The target is a thiamine pyrophosphate-binding protein from Chloroflexota.

Target sequence: MPSDQPVATGVSSEEIVSKLKNLGVDHVICIPDSYQKTLIARLTDDPDISFMIACTEDEAIGINAGLYIGGKNPVLVIQNNGIFASINTIKAIPLDAKIPTLMFVGQFQRDPMLPIEESKSRAVRMVEPTLETWGVPYYRIETPEDIGNIELGYKLAHDTLGPVAIIIGAPTI

Starting minibinder sequence: GTDEVIVYVRPANVDGEDVVEISIVVTRTDEDGNEKTARGVKVLPKDNFRKAAREYLEELKRLL

Computed backbone of the complex, before any changes:
């Protein structure tokens, strides 16, 4: 019984979108991520959210910062590898220029039946240590009880004027 | 009238210094449908970037 249960069970995409809309989020910049497929589908179809796909996570962070400067309330949906690929931009814009930046980060290739430290994927094992090294706070969303972490992460990003990652530890439902 | 604002921010390096570049396009459409556009690109220091960036945005709006 316990050995057959996933460590991360996933969270409803409907509930995630509801939380974002209640926070006044009106824009999403996305790099496609199979871990967040259902979330991306709902965001694409929501008439109250302007949804766009960027070519790279570096570009997405710059677009997010521009939307914030322009008075909008954006968030990012990206993949764990995007943290590594964009770390210089995360430093230069959200950290150094103090731009609130909430990033939904899918743990691509994570087996949700296993703890992160047992993953064969280096990306899965290294995303949190990388964020810690650069002083980027993060929250895990792995089970329905974690849904409140979205609001906590959003408030932290805006209170600190910096980046915060929401780590999606199982495919969204 | 309405204002449409497009802003993009990217990191840059000028003479070995890490800086942030902002690109802004503001388009104002009046009640008759006539459009005026102000656009600019500026390198801003990272310290107080949000304030400097918003001031630059307002400067461009005043040209319209």
């Amino acid at each position: 019984m316990p050995s057959d249960q996933p460590v991360a069970t996933g969270v409803s995409s409907e509930e995630i979108v509801s939380k974002l809309k209640n926070l006044g989020v009106d824009h999403v910049i996305c790099i496609p991520d199979s871990y967040q497929k259902t979330l991306i589908a709902r965001l694409t179809d929501d008439p109250d959210i302007s949804f766009m796909i960027a070519c790279t996570e570096d570009e997405a962070i710059g677009i997010n910062a521009g939307l914030y400067i322009g008075g909008k309330n954006p968030v990012l949906v990206i993949q764990n590898n995007g943290i590594f690929a964009s770390i210089n931009t995360i430093k230069a814009i959200p950290l150094d220029a103090k731009i609130p930046t909430l990033m939904f980060v899918g743990q691509f290739q994570r087996d949700p039946m296993l703890p992160i430290e047992e993953s064969k994927s280096r990306a899965v094992r290294m995303v949190e240590p990388t964020l810690e090294t650069w002083g980027v706070p993060y929250y895990r969303i792995e089970t329905p009880e974690d849904i409140g972490n979205i609001e906590l992460g959003y408030k932290l990003a805006h209170d600190t004027l910096g980046p915060v990652a929401i780590i999606i530890g199982a495919p969204t439902i | 009238g309405t204002d449409e604002v497009i802003v993009y921010v990217r990191p840059a390096n000028v003479d070995g210094e890490d800086v942030v570049e902002i690109s802004i396009v503001v388009t104002r459409t009046d009640e008759d449908g006539n459009e005026k556009t102000a656009r600019g690109v500026k390198v801003l220091p990272k310290d107080n970037f949000r304030k400097a960036a918003r001031e630059y945005l307002e400067e461009l709006k005043r040209l319209l």

All structures and binding outcomes here are computed predictions, not measurements.

Round 1. True or false: compared with the starting design, which is the first template, the binder edits Tyr8→Val, Ile22→Thr, Phe49→Tyr and Arg50→Lys change binding very little.

Prediction: False; binding deteriorates sharply. In the template, Tyr8 rests on target Gly62 and Ile63, Ile22 grazes target Ile69, Phe49 sits among target Ile69, Ala97 and Ile99, and Arg50 hydrogen-bonds to the backbone of target Lys98. The variant cannot be placed reliably, and no single edit can be blamed.

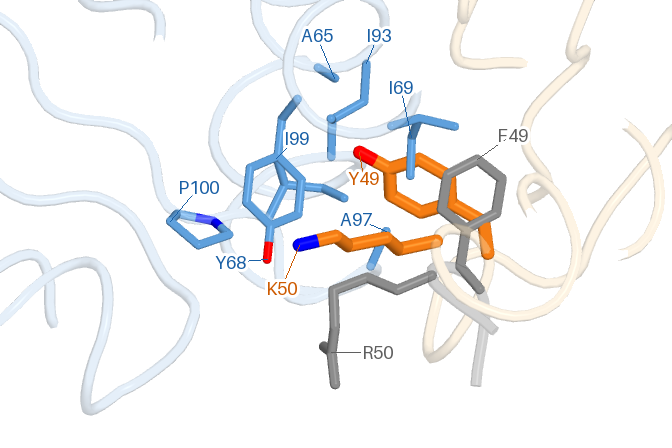
Arg50→Lys and Phe49→Tyr, laid onto the template's pose near target Tyr68, Ile69, Ala97 and Ile99, with old side chains gray, new ones orange and target residues blue. The close-ups each come from a single predicted structure, whose polar contacts are dashed; the text goes by what most predictions agree on, which may be fewer bonds.

Round 2. What would you expect if Val7→Ile were applied to the binder's first strand?

Prediction: Expect stronger binding, probably. Both side chains lie against Gly66 and Ile69 on a target helix. Glycine leaves room on a helix surface, which isoleucine's extra carbon may fill more snugly. This variant becomes the template.

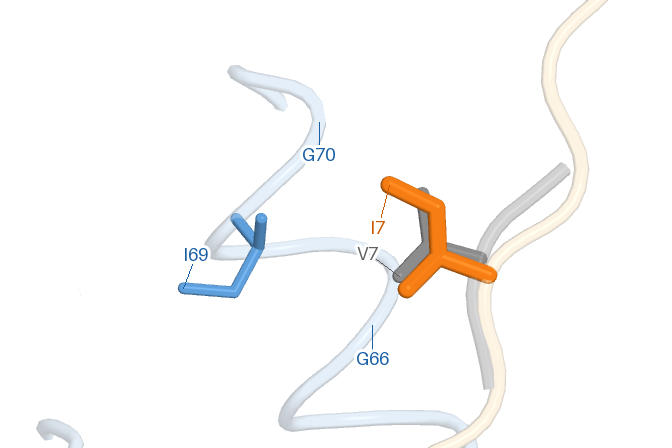
Val7→Ile beside target Gly66, Ile69 and Gly70.

Round 3. What does Arg50→Glu, in the binder's helix, do to binding?

Prediction: Nothing notable; binding holds steady. Arginine touches target Tyr68, Ile69, Lys98, Ile99 and Leu161 and hydrogen-bonds to the Lys98 backbone. Glutamate keeps only Tyr68 and Ile69 but forms a hydrogen bond with Tyr68, which may offset the losses. The template keeps Arg50.

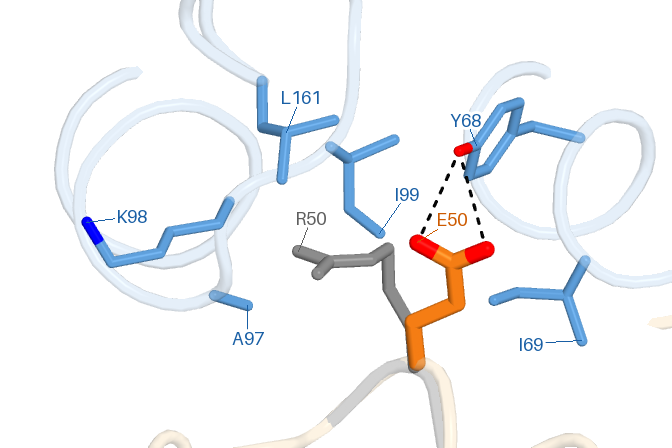
Arg50→Glu near target Tyr68, Ile69, Lys98, Ile99 and Leu161.

Round 4. Does the Lys46→Tyr variant, edited in a binder loop, still hold onto the target as well as before?

Prediction: No, it holds on less well. Lysine forms a salt bridge with target Asp96. Tyrosine touches target Ala92, Asp96 and Ala97 but has no charge to offer, and the bridge from binder Asp18 to target Lys91 also disappears. The added surface contact apparently cannot repay the lost charge pairing. Lys46 stays.

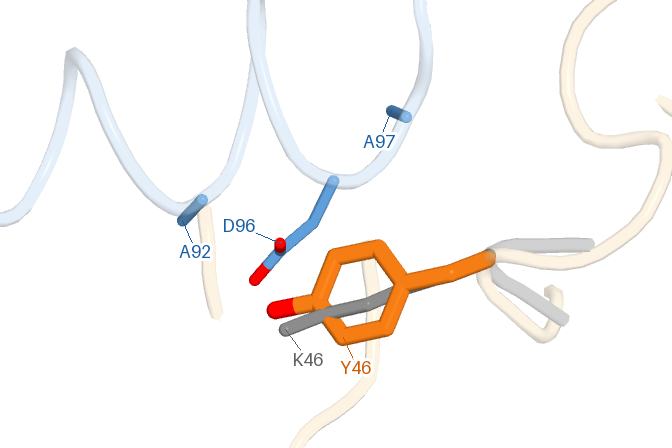
Lys46→Tyr beside target Ala92, Asp96 and Ala97.

Round 5. Is the variant with Tyr8→Glu, Val9→Leu, Pro11→Asn and Arg50→Glu better, worse or the same as the template for binding?

Prediction: Worse. Glu8 puts a negative charge near target Glu59, which tyrosine used to touch, and binder Asp18 now approaches target Asp96. Leu9 keeps the backbone hydrogen bond to target Gly62, Asn11 loses target Ile93 but hydrogen-bonds to target Thr89, and Glu50 holds only target Tyr68. Repulsion between like charges plausibly contributes, though the edits cannot be separated. None is kept.

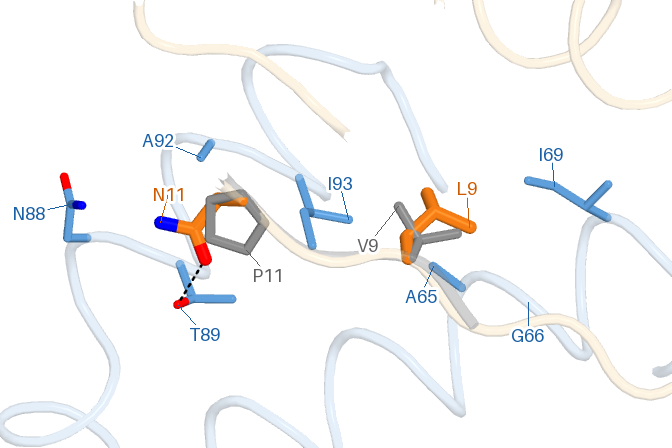
Val9→Leu and Pro11→Asn near target Ala65, Ile69, Thr89, Ala92 and Ile93.

Round 6. True or false: compared with the template, Phe49→Ala in the binder's helix changes binding very little.

Prediction: False; binding deteriorates greatly. The phenyl ring nestles against target Ala97 and Ile99, whereas the alanine variant has no dependable bound arrangement. A methyl group is probably too small to cover this hydrophobic patch. Phe49 stays.

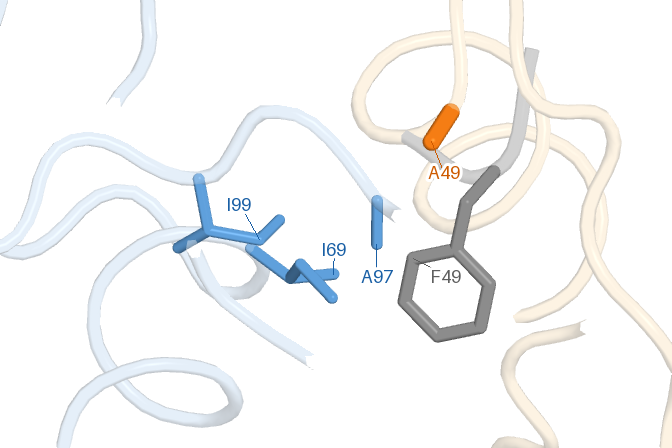
Phe49→Ala near target Ile69, Ala97 and Ile99.

Round 7. What would you expect if Thr2→Ser, Ile7→Val, Ala12→Leu and Asp18→Glu were applied to the binder?

Prediction: Expect weaker binding, likely. Binder positions 2 and 12 make no lasting target contact before or after. Val7 still meets target Gly66 and Ile69 but undoes the gain of round 2. Glu18 keeps the salt bridge to target Lys91 while coming close to the like-charged target Asp96. Either effect could contribute, and the template stands.

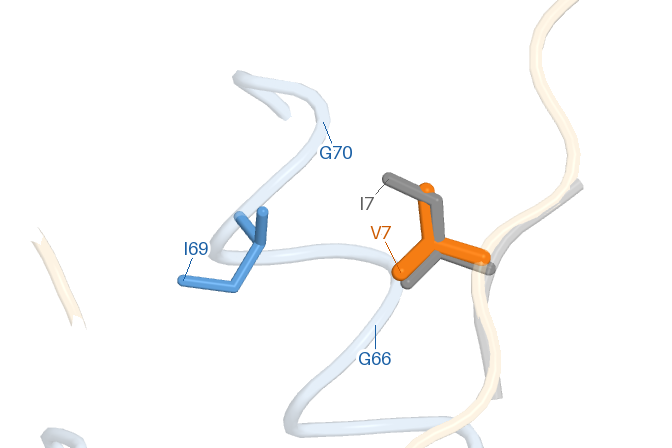
Ile7→Val beside target Gly66, Ile69 and Gly70.

Round 8. What does Arg54→Phe, in the binder's helix, do to binding?

Prediction: It weakens binding severely. Arginine donates a hydrogen bond to the backbone of target Tyr68, which a phenyl ring cannot do. Losing that bond is a plausible cause, although the variant's position on the target is too uncertain to confirm it. Arg54 stays.

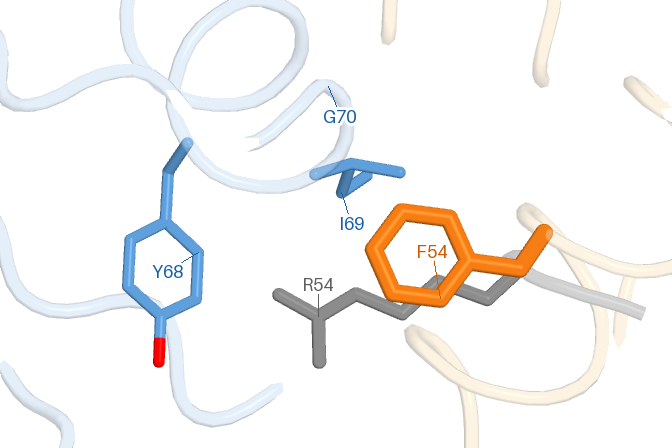
Arg54→Phe near target Tyr68, Ile69 and Gly70.

Round 9. Does the Val20→Leu variant, edited in the binder's second strand, still hold onto the target as well as before?

Prediction: Yes, and even better. Valine only grazes target Ala92, while the longer leucine also brushes target Ile93 and Ala97. It may fill out the hydrophobic edge of the interface. These light contacts explain the gain only partly, since binder Asp18 loses its bridge to target Lys91 and binder Phe49 loses touch with target Ile99. Leu20 joins the template.

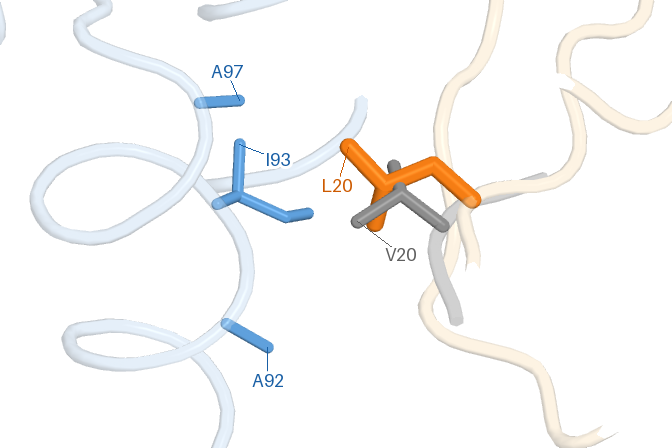
Val20→Leu beside target Ala92, Ile93 and Ala97.

Round 10. Is the variant with Arg10→Pro, Pro11→Lys, Arg50→Lys and Ala53→Ser better, worse or the same as the template for binding?

Prediction: Far worse. Lys11 abandons target Ala92 and Ile93 for target Thr89 and a salt bridge with target Asp58. Lys50 hydrogen-bonds to target Tyr68 instead of the target's Lys98 backbone, and binder Arg54 loses its bond to the Tyr68 backbone. Pro10 still skims target Ile93 but may distort its strand, while Ser53 sets a polar group against target Ile69. The new salt bridge seemingly cannot offset the rest, and nothing is kept.

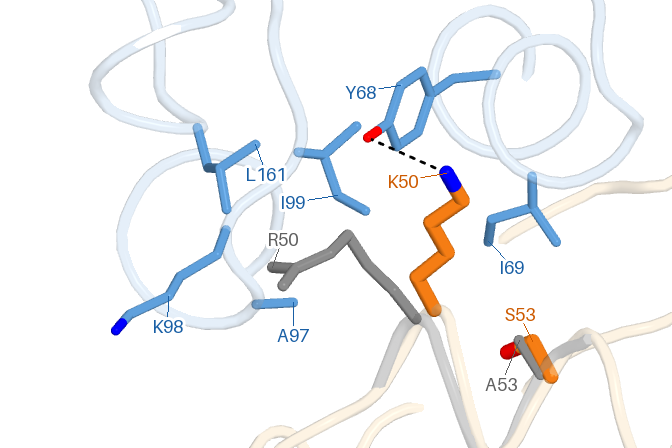
Arg50→Lys and Ala53→Ser near target Tyr68, Ile69, Lys98 and Ile99.

Round 11. True or false: compared with the template, Ile7→His changes binding very little.

Prediction: False; binding deteriorates. Histidine still lies against target Gly66 and Ile69 and even hydrogen-bonds to the Gly66 backbone, while binder Ile22 settles against Ile69. Burying a polar ring here may cost more than the bond returns. Ile7 stays.

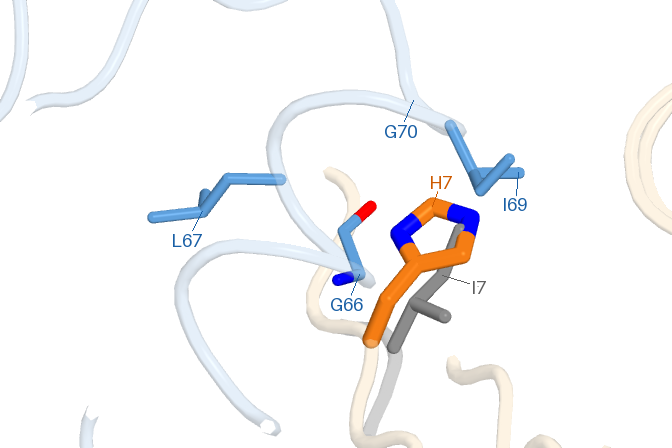
Ile7→His beside target Gly66, Leu67, Ile69 and Gly70.

Round 12. What would you expect if Glu4→Asp, Arg10→Lys, Glu35→Lys and Asn48→Gly were applied to the binder?

Prediction: Expect stronger binding, probably. Lys10 skims target Ile93 just as arginine did. Binder strand positions 4 and 35 and loop position 48 have no persistent contact with the target in either form, so the contacts do not explain the gain. All four edits enter the template together.

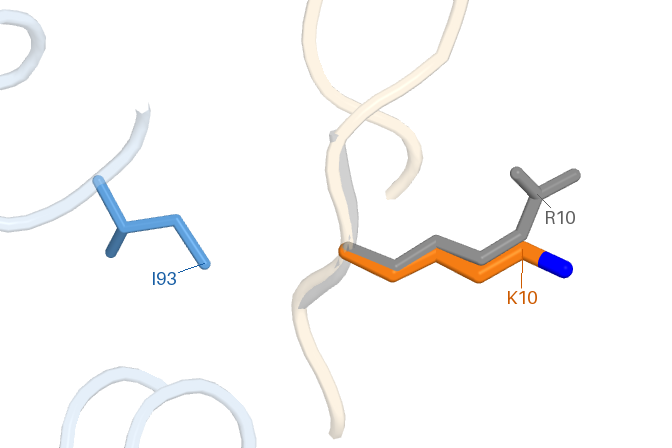
Arg10→Lys beside target Ile93.

Round 13. What does Thr37→Val, in the binder's third strand, do to binding?

Prediction: Nothing notable; binding stays about level. Neither residue engages the target steadily, and both have branched side chains of similar size that suit a strand. The template keeps Thr37.

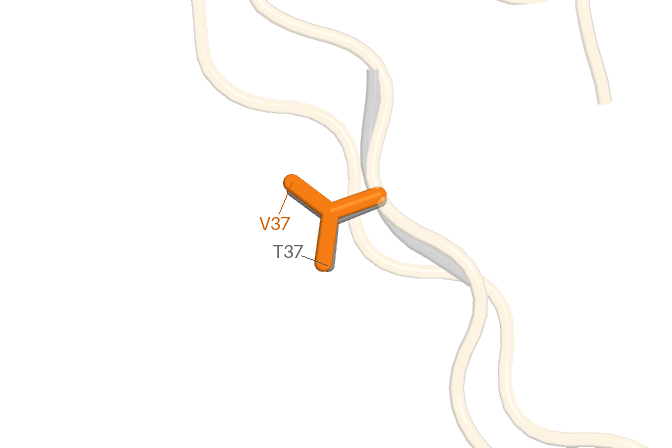
Thr37→Val, with no target residue close enough to be drawn.

Round 14. Does the variant with Ala38→Lys, Arg54→Lys, Tyr56→Ala and Leu57→Ala still hold onto the target as well as before?

Prediction: No, it holds on less well. In this template Arg54 hydrogen-bonds to the backbones of target Tyr68 and Ile69, whereas Lys54 merely leans on Ile69. Ala57 loses a faint contact with target Gly70. Binder Ile7 and Arg50 both slip off target Ile69, with Arg50 gaining target Tyr68 and Leu161. Binder positions 38 and 56 lack steady target contacts, though they could affect the fold. The lost hydrogen bonds are one likely cause, and no edit is kept.

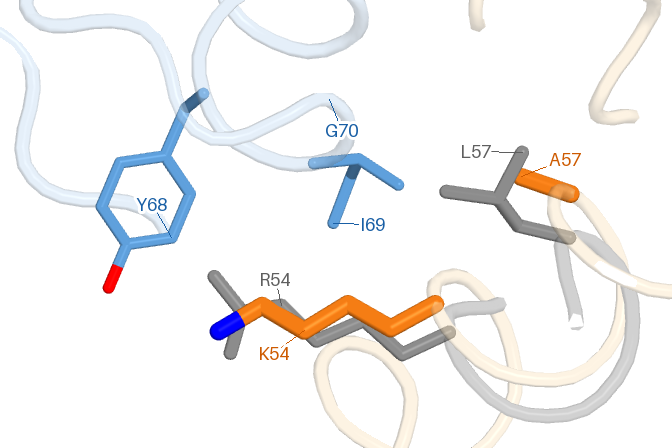
Arg54→Lys and Leu57→Ala near target Tyr68, Ile69 and Gly70.

Round 15. Is the variant with Ile7→Val, Lys46→Arg, Phe49→Met and Arg54→Met better, worse or the same as the template for binding?

Prediction: Much worse. Val7, Arg46 and Met49 keep their predecessors' partners, including the salt bridge from position 46 to target Asp96. Met54 touches target Ile69 but cannot donate arginine's hydrogen bonds. Binder Val9 also loses its backbone bond to target Gly62, and binder Tyr8 leaves target Glu59. The result fits the earlier losses at binder positions 7 and 54 without isolating either. The template stands.

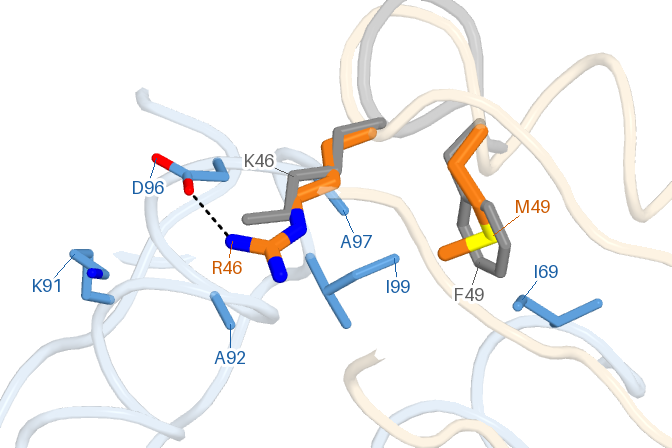
Lys46→Arg and Phe49→Met near target Ile69, Ala92, Asp96, Ala97 and Ile99.

Round 16. True or false: compared with the template, Val9→Lys in the binder's first strand changes binding very little.

Prediction: False; binding deteriorates drastically. Valine tucks against target Ala65 and Ile93 while its backbone bonds to that of target Gly62. With lysine, no trustworthy complex emerges, probably because a long, charged side chain fits this nonpolar spot poorly. Val9 stays.

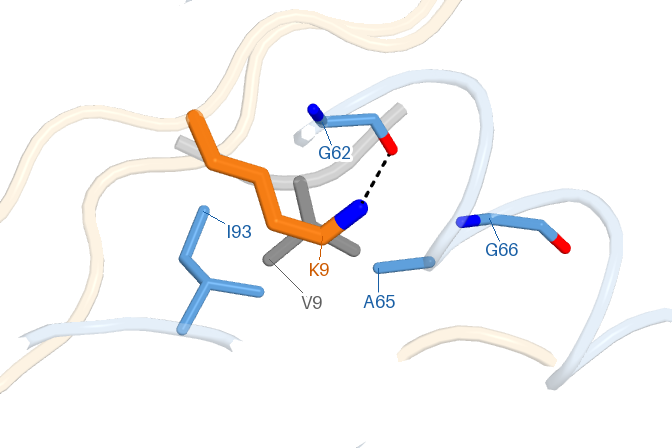
Val9→Lys near target Gly62, Ala65, Gly66 and Ile93.

Round 17. What would you expect if Val9→Ile, Phe49→Trp, Arg50→Lys and Arg54→His were applied to the binder?

Prediction: Expect far weaker binding, likely. Two edits enlarge side chains facing the target's hydrophobic surface, position 9 against Ala65 and Ile93 and position 49 against Ile69, Ala97 and Ile99. The other two replace arginines that bond to the target's backbone. Crowding and lost hydrogen bonds are both possible, but the variant's placement is too doubtful to tell. None is kept.

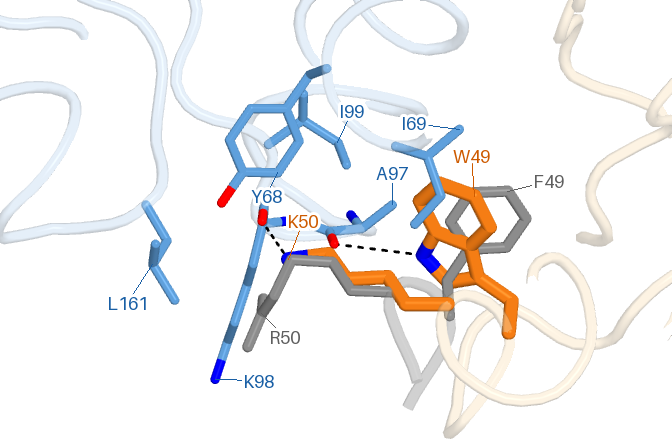
Arg50→Lys and Phe49→Trp near target Tyr68, Ile69, Ala97, Lys98 and Ile99.

The best design is the template from round 12, which is predicted to bind far better than the start and has a confidently modelled interface. It carries Glu4→Asp, Val7→Ile, Arg10→Lys, Val20→Leu, Glu35→Lys and Asn48→Gly.

Final sequence: GTDDVIIYVKPANVDGEDVLEISIVVTRTDEDGNKKTARGVKVLPKDGFRKAAREYLEELKRLL

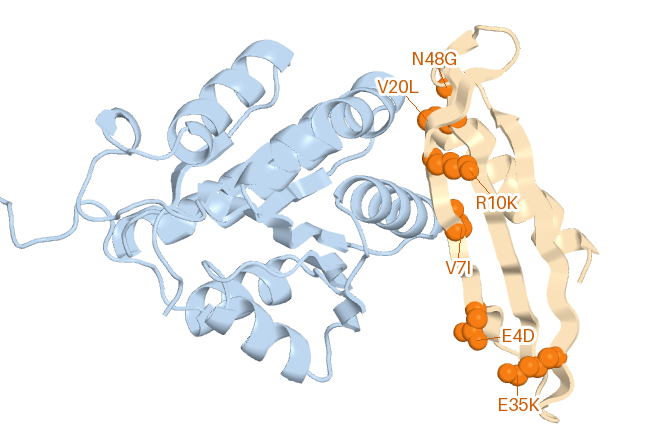
The whole final complex, with the target pale blue, the binder pale orange and the side chains that differ from the start as orange spheres.

The predictions favor a binder that covers the target's hydrophobic helix surfaces with closely fitting nonpolar side chains. On the first strand, isoleucine at position 7 suits target Gly66 and Ile69 better than valine or histidine does. Val9 fits against target Ala65 and Ile93 and bonds backbone to backbone with target Gly62. Tyr8 and Pro11 extend this surface, though neither is edited alone. Leucine is preferred to valine at position 20, and in the binder's helix Phe49 covers target Ile69, Ala97 and Ile99, with Ala53 also resting on Ile69.

Around that core, the predictions favor a positive charge at binder position 46 to pair with target Asp96, and arginine at position 54 to bond with the backbone of target Tyr68 and Ile69. Binder Arg50 reaches the backbone of target Lys98, yet glutamate serves about as well; lysine there appears only in combinations that fare badly, so its own effect is unknown. The predictions argue against polar or charged side chains at binder positions 7 and 9, shrinking Phe49 to alanine, removing the charge at 46, replacing Arg54 and, more tentatively, placing acidic groups near target Glu59 or Asp96.